Q: The target is an alpha/beta hydrolase from Microbacterium aerolatum: MSDEDMSVESWALPIRSAVADLGPDDLVAGHSFGGSILLTVLGERAWRVRRVHLLAMPNWGADGWEVEEYDFDGPEPPQSLTLHHCRDDTVVPFAHLALNTRMLPGARVEAHATGGHQFEDELPELLGA

The starting binder is an antibody Fv: VH: QVQLVESGGGVVQPGRSLRLSCAASGFTFSNYLMHWVRQTTGKGLEWVAIISANGRAKYYADSVKGRLTISRDNSKNTLYLQMNSLRVEDTALYYCARNYFDEELATKFIDIWGQGTMVTVSS VL: DIQMTQSPSTLSASVGDRVTITCRASQSIDEKLAWYQQKPGKAPNLLIYKASTLQSGVPSRFSGSGSGTEFTLTISSLQPDDFATYYCQQDDGLATFGQGTRVEIK

Co-folded model of the target and the binder:
């Protein structure tokens, strides 16, 4: 099967499993589409993890990529959210950062001058390995 | 002319409820994050709540969580604050406030304030 | 929460004085700071955003500087219209305000 399966449920299953194992002193990061699904998963129930980083996350609303299935539908997550985006991202345009901030007004915002979609040489303590 | 006009303030006893409204005009309301901010002589300005442009994400100061609810009706250009279980320390002038809008700048500061509506909670 | 501490709480000055107000954040907020002016009986007005950018219509005698944890608002030559209370506000996370600085006539 190709990489074309983008269903929310197929992505959400492993994310729920990973998040279920985390406590309040842990953090979790979601990259790109995985960030979108992580955000949806956070709204499903009261998870113990408190700190969440969303990296190069697409906006799926009317002013973004406009895919209703992936659009954030709430409820508002209680976690401390930080949105990260590199200005030179060629996969998800930097303008999506502003769109996501309007959707998630409680989130902190970290704009990075470089690093591209993969955050090269950025956030070593978060992205490790 | 951009304008925000609050209403619904008044004098109430502790434990009672009030609903504040803010009528917006002169701009495309549905594009903007909106805030409630309150002010007392003793504590100055205190942020209360923020709501996303589509109304689905809402965030609150710890002092009001579970008691105050922000909401909006974009078809009526109106912001609301439902205030339940009011306490004496909720006594303040309540401002409706518009978040600055920029297509490329992710910001959470306020460029337009209403005149405020007074809420007094006393026995 | 990101705490904002302003100093001084009250400042007495004369017309023509250079006035400096400081604001300190409990953690780095980069340049994500706004300044507001509030006159008695009025709502606040935005003066400065992104630490140093003047809002449209604000006189050039107002300036802001700083990044990280320490920020200043400067009025280069105080005018009668500038006697007011000034607040800083961080916009890195959920908004928090400084306690305010009241600028009074000497």
């Amino acid at each position: 099967m190709s990489d074309e399966d983008m269903s929310v449920e197929s992505w959400a299953l492993p994310i729920r499993s990973a998040v279920a194992d985390l406590g309040p002193d842990d953090l979790v990061a979601g990259h790109s589409f995985g960030g979108s699904i992580l955000l949806t998963v956070l709204g499903e129930r009261a998870w113990r993890v408190r700190r969440v980083h969303l990296l190069a996350m697409p906006n799926w609303g009317a002013d973004g990529w406009e895919v209703e299935e992936y659009d954030f539908d709430g409820p508002e997550p209680p976690q401390s959210l930080t949105l990260h985006h590199c200005r030179d991202d060629t996969v998800v345009p930097f303008a999506h950062l502003a769109l996501n901030t309007r959707m998630l007004p409680g989130a902190r915002v970290e704009a990075h001058a470089t690093g591209g979609h993969q955050f090269e040489d950025e956030l070593p303590e978060l992205l490790g390995a | 002319q951009v304008q925000l006009v609050e209403s619904g303030g008044g004098v109430v006893q502790p434990g009672r409820s009030l609903r504040l409204s803010c009528a917006a005009s002169g701009f495309t309301f549905s594009n903007y994050l909106m805030h409630w901010v309150r002010q007392t002589t003793g504590k100055g300005l205190e942020w209360v709540a923020i709501i996303s442009a589509n109304g689905r994400a809402k965030y609150y100061a710890d002092s009001v969580k579970g008691r105050l609810t922000i909401s909006r009706d974009n078809s009526k250009n109106t912001l609301y604050l439902q205030m339940n279980s009011l306490r004496v320390e909720d006594t303040a002038l309540y401002y409706c406030a518009r978040n600055y809008f920029d297509e490329e700048l992710a910001t959470k500061f306020i460029d337009i304030w209403g005149q405020g509506t007074m809420v007094t909670v006393s026995s | 929460d990101i705490q904002m501490t302003q100093s001084p709480s009250t400042l007495s000055a004369s017309v023509g004085d250079r006035v400096t107000i400081t604001c300190r954040a409990s953690q780095s907020i980069d340049e994500k700071l706004a300044w507001y002016q509030q006159k008695p009986g009025k709502a606040p007005n935005l003066l400065i955003y992104k630490a140093s950018t003047l809002q449209s219509g604000v006189p050039s005698r107002f300036s802001g500087s700083g990044s990280g944890t320490e920020f200043t608002l400067t009025i280069s030559s105080l005018q009668p219209d500038d006697f007011a209370t000034y607040y800083c506000q961080q916009d890195d996370g959920l908004a928090t305000f400084g306690q305010g600085t009241r600028v009074e006539i000497k």

With each chain numbered sequentially, where is the site?

A: It spans the target's helical residues between Phe94 and Met103, the strand from Arg108 to Ala111, and loop residues Asp63, Asp73 to Glu76, Arg87 and Leu104 to Ala107. All structures and binding changes here are computed, and none is confirmed by measurement.

Q: Do heavy-chain Ala57Pro and light-chain Leu94Lys render the starting antibody less effective at binding?

A: Yes, it is predicted to be less effective. Neither version docks convincingly, so contacts cannot explain why. The start remains the parent sequence.

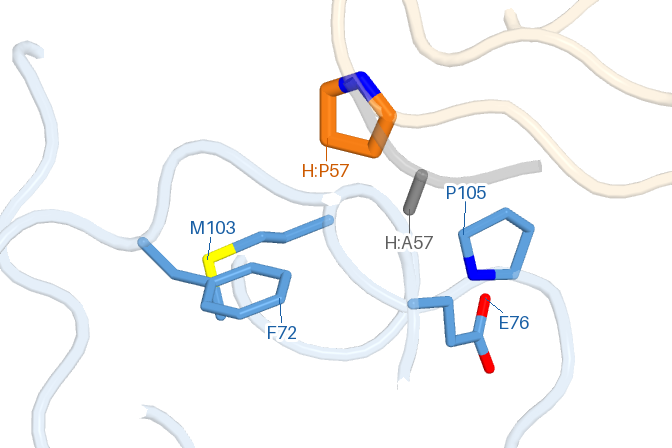
Heavy-chain Ala57Pro near target Glu76, Met103 and Pro105, with the old side chain gray, the new one orange and target residues blue. Here and below, any dashes link polar atoms that lie close in one sampled model; the text counts only contacts that most of the models share.

Q: Would heavy-chain Asn31Asp and Glu104Arg hurt the antibody's grip?

A: No, they should improve it greatly, and this variant becomes the parent sequence. A definite pose emerges. Heavy-chain Asp31 forms a salt bridge and a backbone hydrogen bond with target Arg102, despite the like charge of target Asp63 nearby. Heavy-chain Arg104 hydrogen-bonds to target Arg87 through its backbone. Either substitution could be responsible.

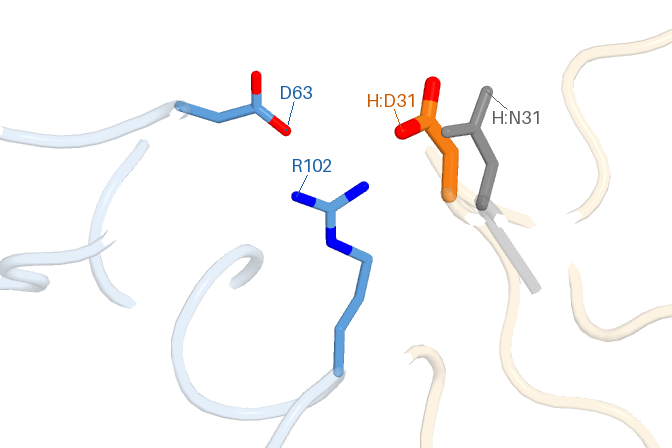
Heavy-chain Asn31Asp with target Asp63 and Arg102.

Q: Do heavy-chain Asn54Met, Tyr59Lys and Ala106Phe, with light-chain Lys32Trp, do anything to binding?

A: Yes, they weaken predicted binding sharply, leaving no reliable pose. In the parent sequence, heavy-chain Tyr59 hydrogen-bonds to target Glu76, Ala106 nestles against target Leu97, Ala98 and Val109, and Asn54 has no lasting contact. Light-chain Lys32 bonds to the target's Val109 backbone. Lost bonds and crowding by the new rings may both contribute.

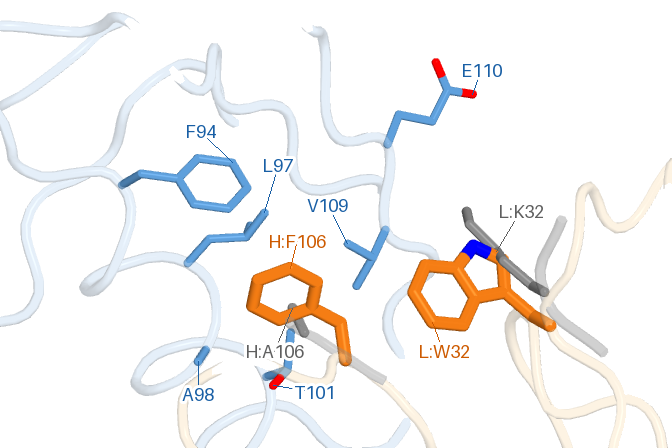
Heavy-chain Ala106Phe and light-chain Lys32Trp near target Leu97, Ala98, Val109 and Glu110.

Q: If the parent sequence acquires heavy-chain Ala53Trp, Arg104Leu, Ala106Tyr and Lys108Met, which way does binding move?

A: Far downward, by prediction, with no settled pose. Two snug alanines become bulky, including heavy-chain Ala53, which bonds backbone to backbone with target Arg102. Methionine also lacks the amine with which heavy-chain Lys108 can bond to the backbone of target Pro105 and Ala107.

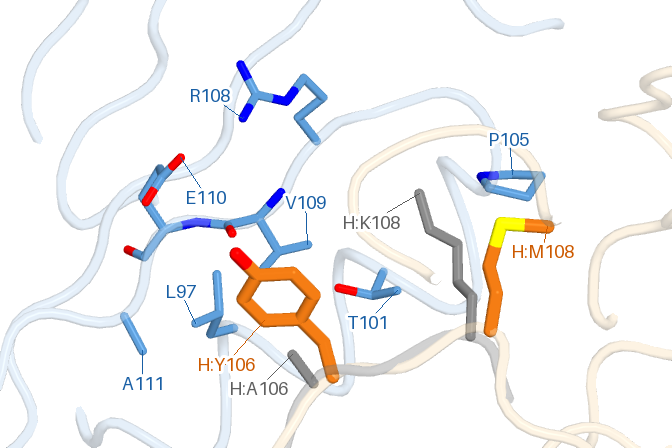
Heavy-chain Ala106Tyr and Lys108Met, laid onto the earlier pose, near target Leu97, Pro105 and Val109.

Q: Do heavy-chain Ser52Thr, Ala106Ser and Lys108Ser, plus light-chain Asp30Thr, make the antibody less effective?

A: Yes, much less in the model, and the docking becomes uncertain. Heavy-chain Ser52 normally rests on target Met103 and Pro105. Serine at heavy-chain 108 is probably too short for lysine's bonds, and at 106 it brings polarity to a hydrophobic patch. Removing light-chain Asp30's charge beside target Glu110 is no rescue.

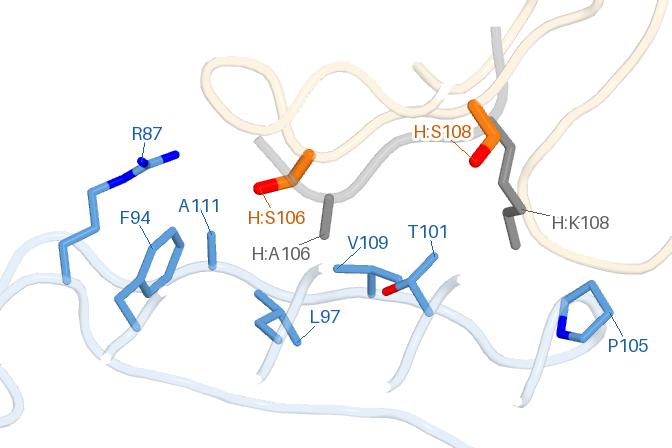
Heavy-chain Ala106Ser and Lys108Ser near target Leu97, Pro105 and Val109.

Q: Would heavy-chain Asp31Ser and Ser52Ile hurt the grip?

A: Yes, a large weakening is predicted. Heavy-chain Ser31 lets go of target Arg102. Ile52 still lies on target Met103 and Pro105, but in the same heavy-chain loop Ala53 loses its bond to target Arg102 and Arg56 leaves target Asp73. Branched isoleucine may nudge the loop away, and new contacts elsewhere do not compensate.

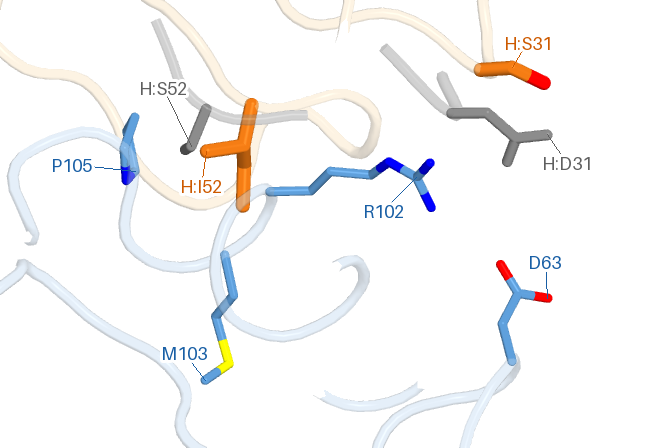
Heavy-chain Ser52Ile and Asp31Ser with target Asp63, Arg102, Met103 and Pro105.

Q: Do heavy-chain Ser52Asn and Arg56Tyr affect binding at all?

A: Yes, they weaken it greatly in the prediction. Heavy-chain Asn52 adds a hydrogen bond to the target's Met103 backbone. Heavy-chain Tyr56 still touches target Asp73 but loses arginine's bond to its backbone. Giving up a positive charge beside that acid may matter, though the contacts hardly explain so large a drop.

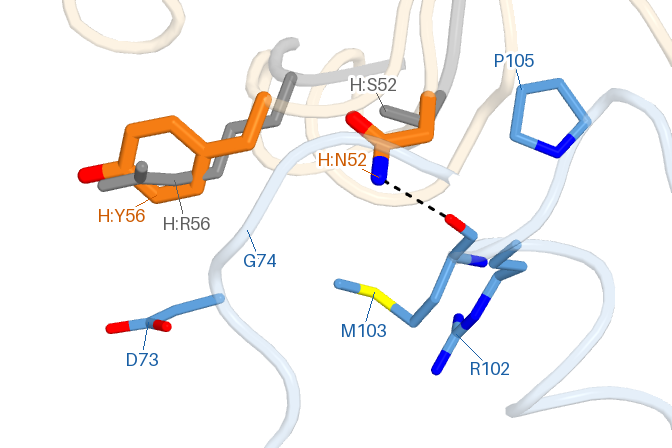
Heavy-chain Ser52Asn and Arg56Tyr with target Asp73, Met103 and Pro105.

Q: Suppose the parent sequence takes heavy-chain Leu33Trp and Glu103Ser. Where does binding go?

A: Steeply downward, the model suggests, with no trustworthy pose. Heavy-chain Leu33 fits against target Arg102 and Pro105, where tryptophan may be too big. Shortening heavy-chain Glu103 could also cost its contact with target Ala95.

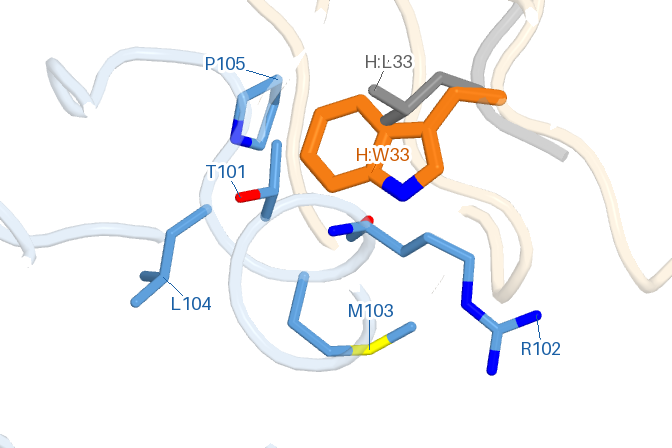
Heavy-chain Leu33Trp, laid onto the earlier pose, near target Arg102 and Pro105.

Q: Do heavy-chain Arg56Thr and Arg104Pro leave the antibody less effective?

A: Yes, far less by prediction, and it has no clear placement. Threonine probably cannot match heavy-chain Arg56's reach to target Asp73. Proline restricts the backbone, which could disturb the bond from heavy-chain 104 to target Arg87.

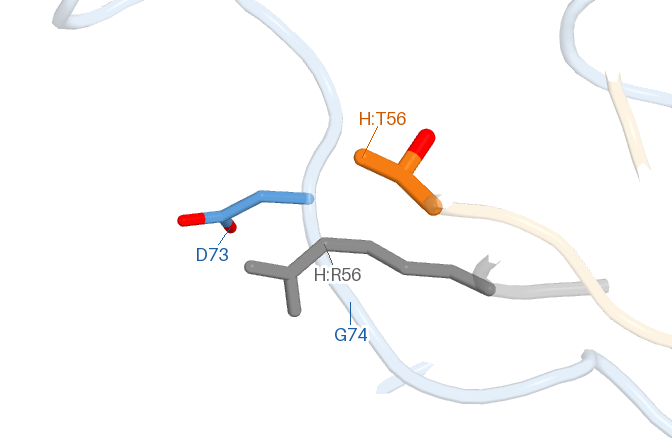
Heavy-chain Arg56Thr near target Asp73 and Gly74.

Q: Would heavy-chain Glu103Val and Arg104Glu loosen the grip?

A: No, they are expected to improve it, and both enter the parent sequence. Heavy-chain Val103 meets the ring of target Phe94, whereas glutamate lay against target Ala95. Heavy-chain 104, back to its starting glutamate, keeps the backbone bond to target Arg87. Hydrophobic contact may help, as may removing a positive charge near that arginine.

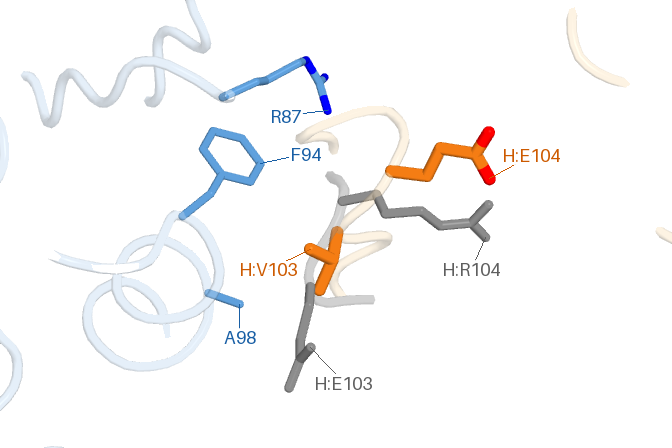
Heavy-chain Glu103Val and Arg104Glu with target Arg87 and Phe94, the old binder laid onto the new pose.

Q: Do heavy-chain Leu33Phe and Phe101Tyr do anything to binding?

A: Yes, predicted binding falls sharply and the pose becomes doubtful. Heavy-chain Phe101 sits against target Ala98, Thr101 and Val109, a mostly nonpolar surface that may not accept a hydroxyl. A ring at heavy-chain 33 may again crowd target Arg102 and Pro105.

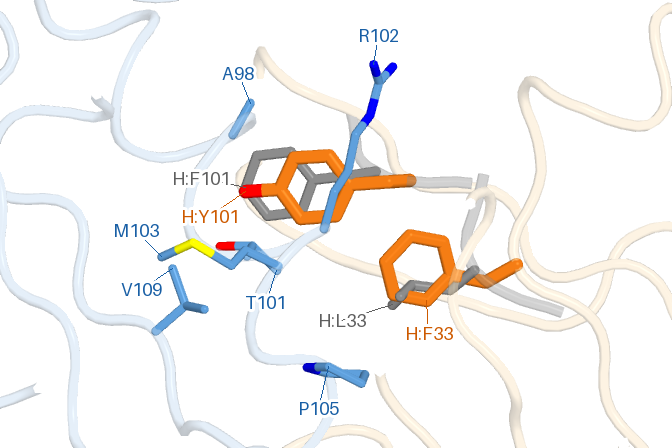
Heavy-chain Phe101Tyr and Leu33Phe near target Ala98, Thr101, Arg102, Pro105 and Val109.

Q: With heavy-chain Asp31Asn and Leu33Asn, which direction does binding move?

A: Upward in the prediction, so this is the new parent sequence. Heavy-chain Asn33 gives up leucine's contact with target Pro105 but hydrogen-bonds to the target's Thr101 backbone. Restored heavy-chain Asn31 keeps the backbone bond to target Arg102, shedding both the salt bridge and the repulsion from target Asp63. Heavy-chain Arg56 also loses a salt bridge to target Asp73. Well-placed neutral groups seem to outweigh those charge pairs.

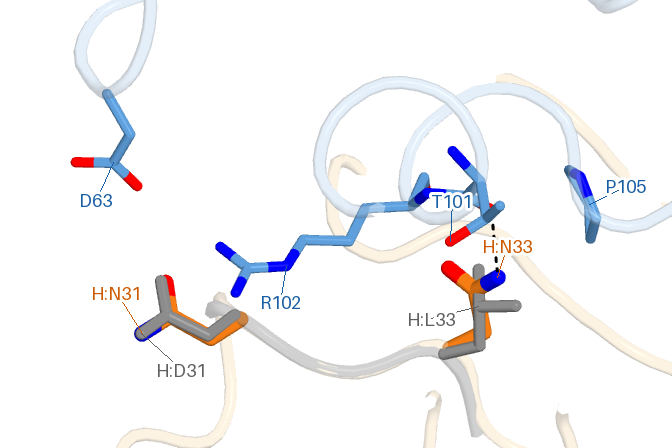
Heavy-chain Leu33Asn and Asp31Asn with target Asp63, Thr101, Arg102 and Pro105.

Q: Do heavy-chain Asn31Asp, Ala57Lys and Glu104Asp, with light-chain Asp92Ser, render the antibody less effective?

A: Yes, much less in the model. The pose shifts, and none of the four positions keeps a stable contact. Light-chain 92 loses its salt bridge to target Arg108, and heavy-chain 31 and 104 lose their bonds to target Arg102 and Arg87. Lysine may not fit where heavy-chain Ala57 lay against target Glu76 and Pro105.

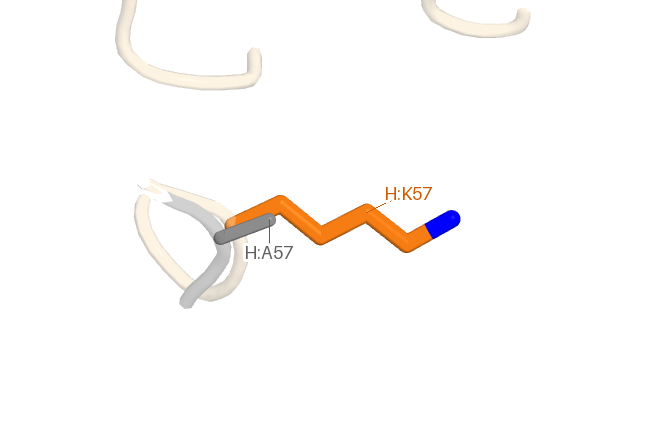
Heavy-chain Ala57Lys, the old binder laid onto the new pose, with no target residue close enough to draw.

Q: Would heavy-chain Asp102Ser and Val103Glu, with light-chain Asp91Asn and Ala95Phe, hurt the grip?

A: No, they should improve it, and all four join the parent sequence. Heavy-chain Glu103 now lies against both target Phe94 and Ala95, while light-chain Phe95 only grazes target Pro105. Heavy-chain 102 and light-chain 91 have no lasting target contact before or after. Nearby, the hydrogen bond to target Glu76 passes from heavy-chain Tyr59 to the backbone of heavy-chain Lys58. These contacts do not clearly explain the gain, which may be indirect.

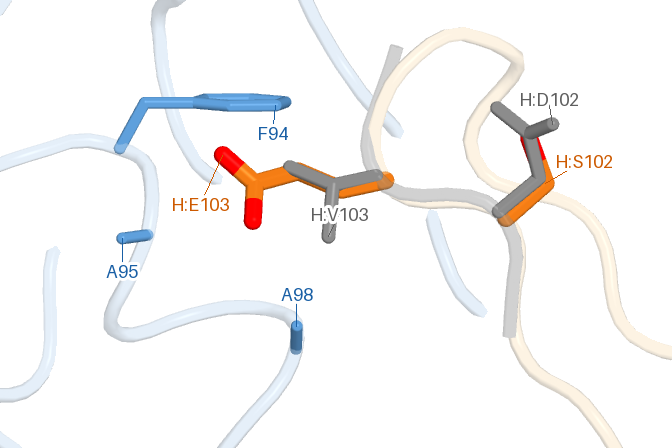
Heavy-chain Val103Glu and Asp102Ser near target Phe94, Ala95 and Ala98.

Q: Do heavy-chain Ile50Tyr and Ala57Leu change binding at all?

A: Yes, they are predicted to weaken it greatly, and no convincing pose remains. Heavy-chain Ile50 rests on target Pro105, and Ala57 skims target Glu76, Met103 and Pro105. There is probably too little room to enlarge both.

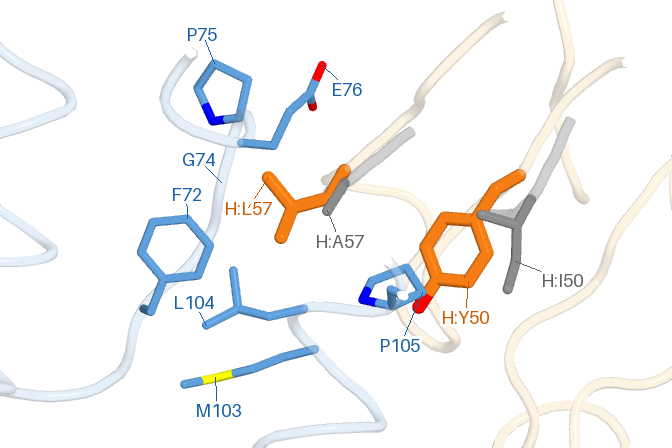
Heavy-chain Ala57Leu and Ile50Tyr, laid onto the earlier pose, near target Glu76, Met103 and Pro105.

Q: If the parent sequence gains heavy-chain Asn33Ser and light-chain Asp30Thr, where does binding move?

A: Probably nowhere; the prediction is about flat, and the parent sequence stays. Heavy-chain Ser33 bonds to the backbone of target Arg102 in place of Thr101, so one small polar residue seems to stand in for another. Light-chain Thr30 removes the like charge near target Glu110, without evident net benefit.

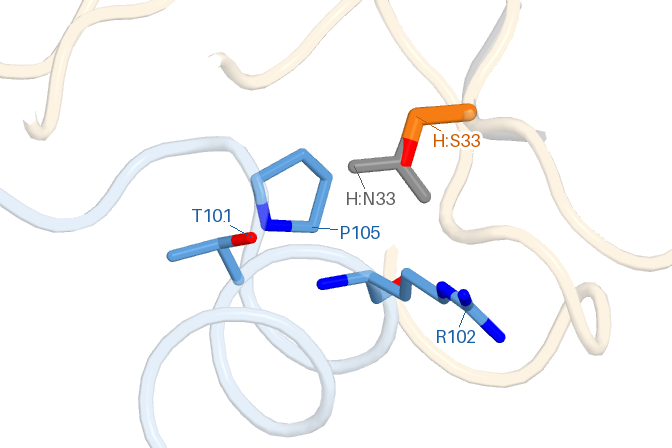
Heavy-chain Asn33Ser with target Thr101, Arg102 and Pro105.

Q: Do heavy-chain Asn31Arg, Ile50Thr and Arg56Ser, with light-chain Asp92Glu, make the antibody less effective?

A: Yes, less effective by prediction. Heavy-chain Arg31 gains a salt bridge to target Asp63 but faces the like charge of target Arg102. Heavy-chain Thr50 still meets target Pro105, while Ser56 merely brushes target Asp73. Light-chain Glu92 keeps the bridge to target Arg108 but nears target Glu110. Heavy-chain Lys108 also loses its bond to target Ala107. Repulsion and looser contact plausibly outweigh the new bridge.

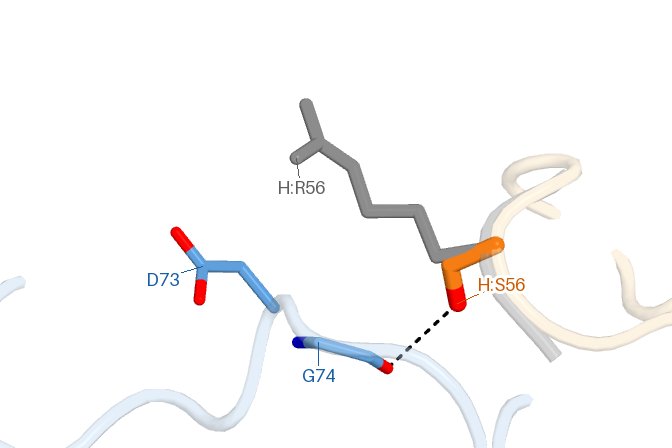
Heavy-chain Arg56Ser near target Asp73 and Gly74.

Q: Which design comes out best overall?

A: The one differing from the start by heavy-chain Leu33Asn and Asp102Ser and light-chain Asp91Asn and Ala95Phe. It has a confidently modelled interface and far better predicted binding: VH: QVQLVESGGGVVQPGRSLRLSCAASGFTFSNYNMHWVRQTTGKGLEWVAIISANGRAKYYADSVKGRLTISRDNSKNTLYLQMNSLRVEDTALYYCARNYFSEELATKFIDIWGQGTMVTVSS VL: DIQMTQSPSTLSASVGDRVTITCRASQSIDEKLAWYQQKPGKAPNLLIYKASTLQSGVPSRFSGSGSGTEFTLTISSLQPDDFATYYCQQNDGLFTFGQGTRVEIK

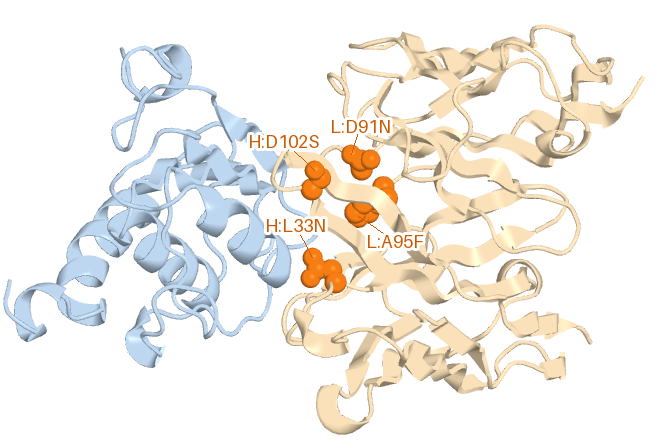
The final complex, with the target pale blue, the binder pale orange and side chains that differ from the start as orange spheres.

Q: What does this target want from a binder?

A: The predictions favor a close fit around the target's stretch from Thr101 to Val109, with many hydrogen bonds to its backbone. Substitutions always come in groups, so each preference is an inference.

On the heavy chain, they favor neutral Asn31 beside target Arg102, a small polar asparagine or serine at 33, and compact Ser52, Ala53, Ala57 and Ala106. Ile50 and Tyr59 cover target Pro105, Phe101 supplies a nonpolar ring against target Ala98 and Val109, and Glu103 and Glu104 meet target Phe94 and Arg87. Long, basic Arg56 reaches target Asp73, while Lys108 bonds to the backbone of target Pro105 and Ala107. On the light chain, Lys32 and Asp92 complement target Glu110 and Arg108.

The predictions disfavor aromatic rings at heavy-chain 33, 50, 53 and 106, enlarging heavy-chain 52 or 57, and replacing heavy-chain Arg56 or Lys108. An added salt bridge deserves caution wherever the target holds a like charge alongside.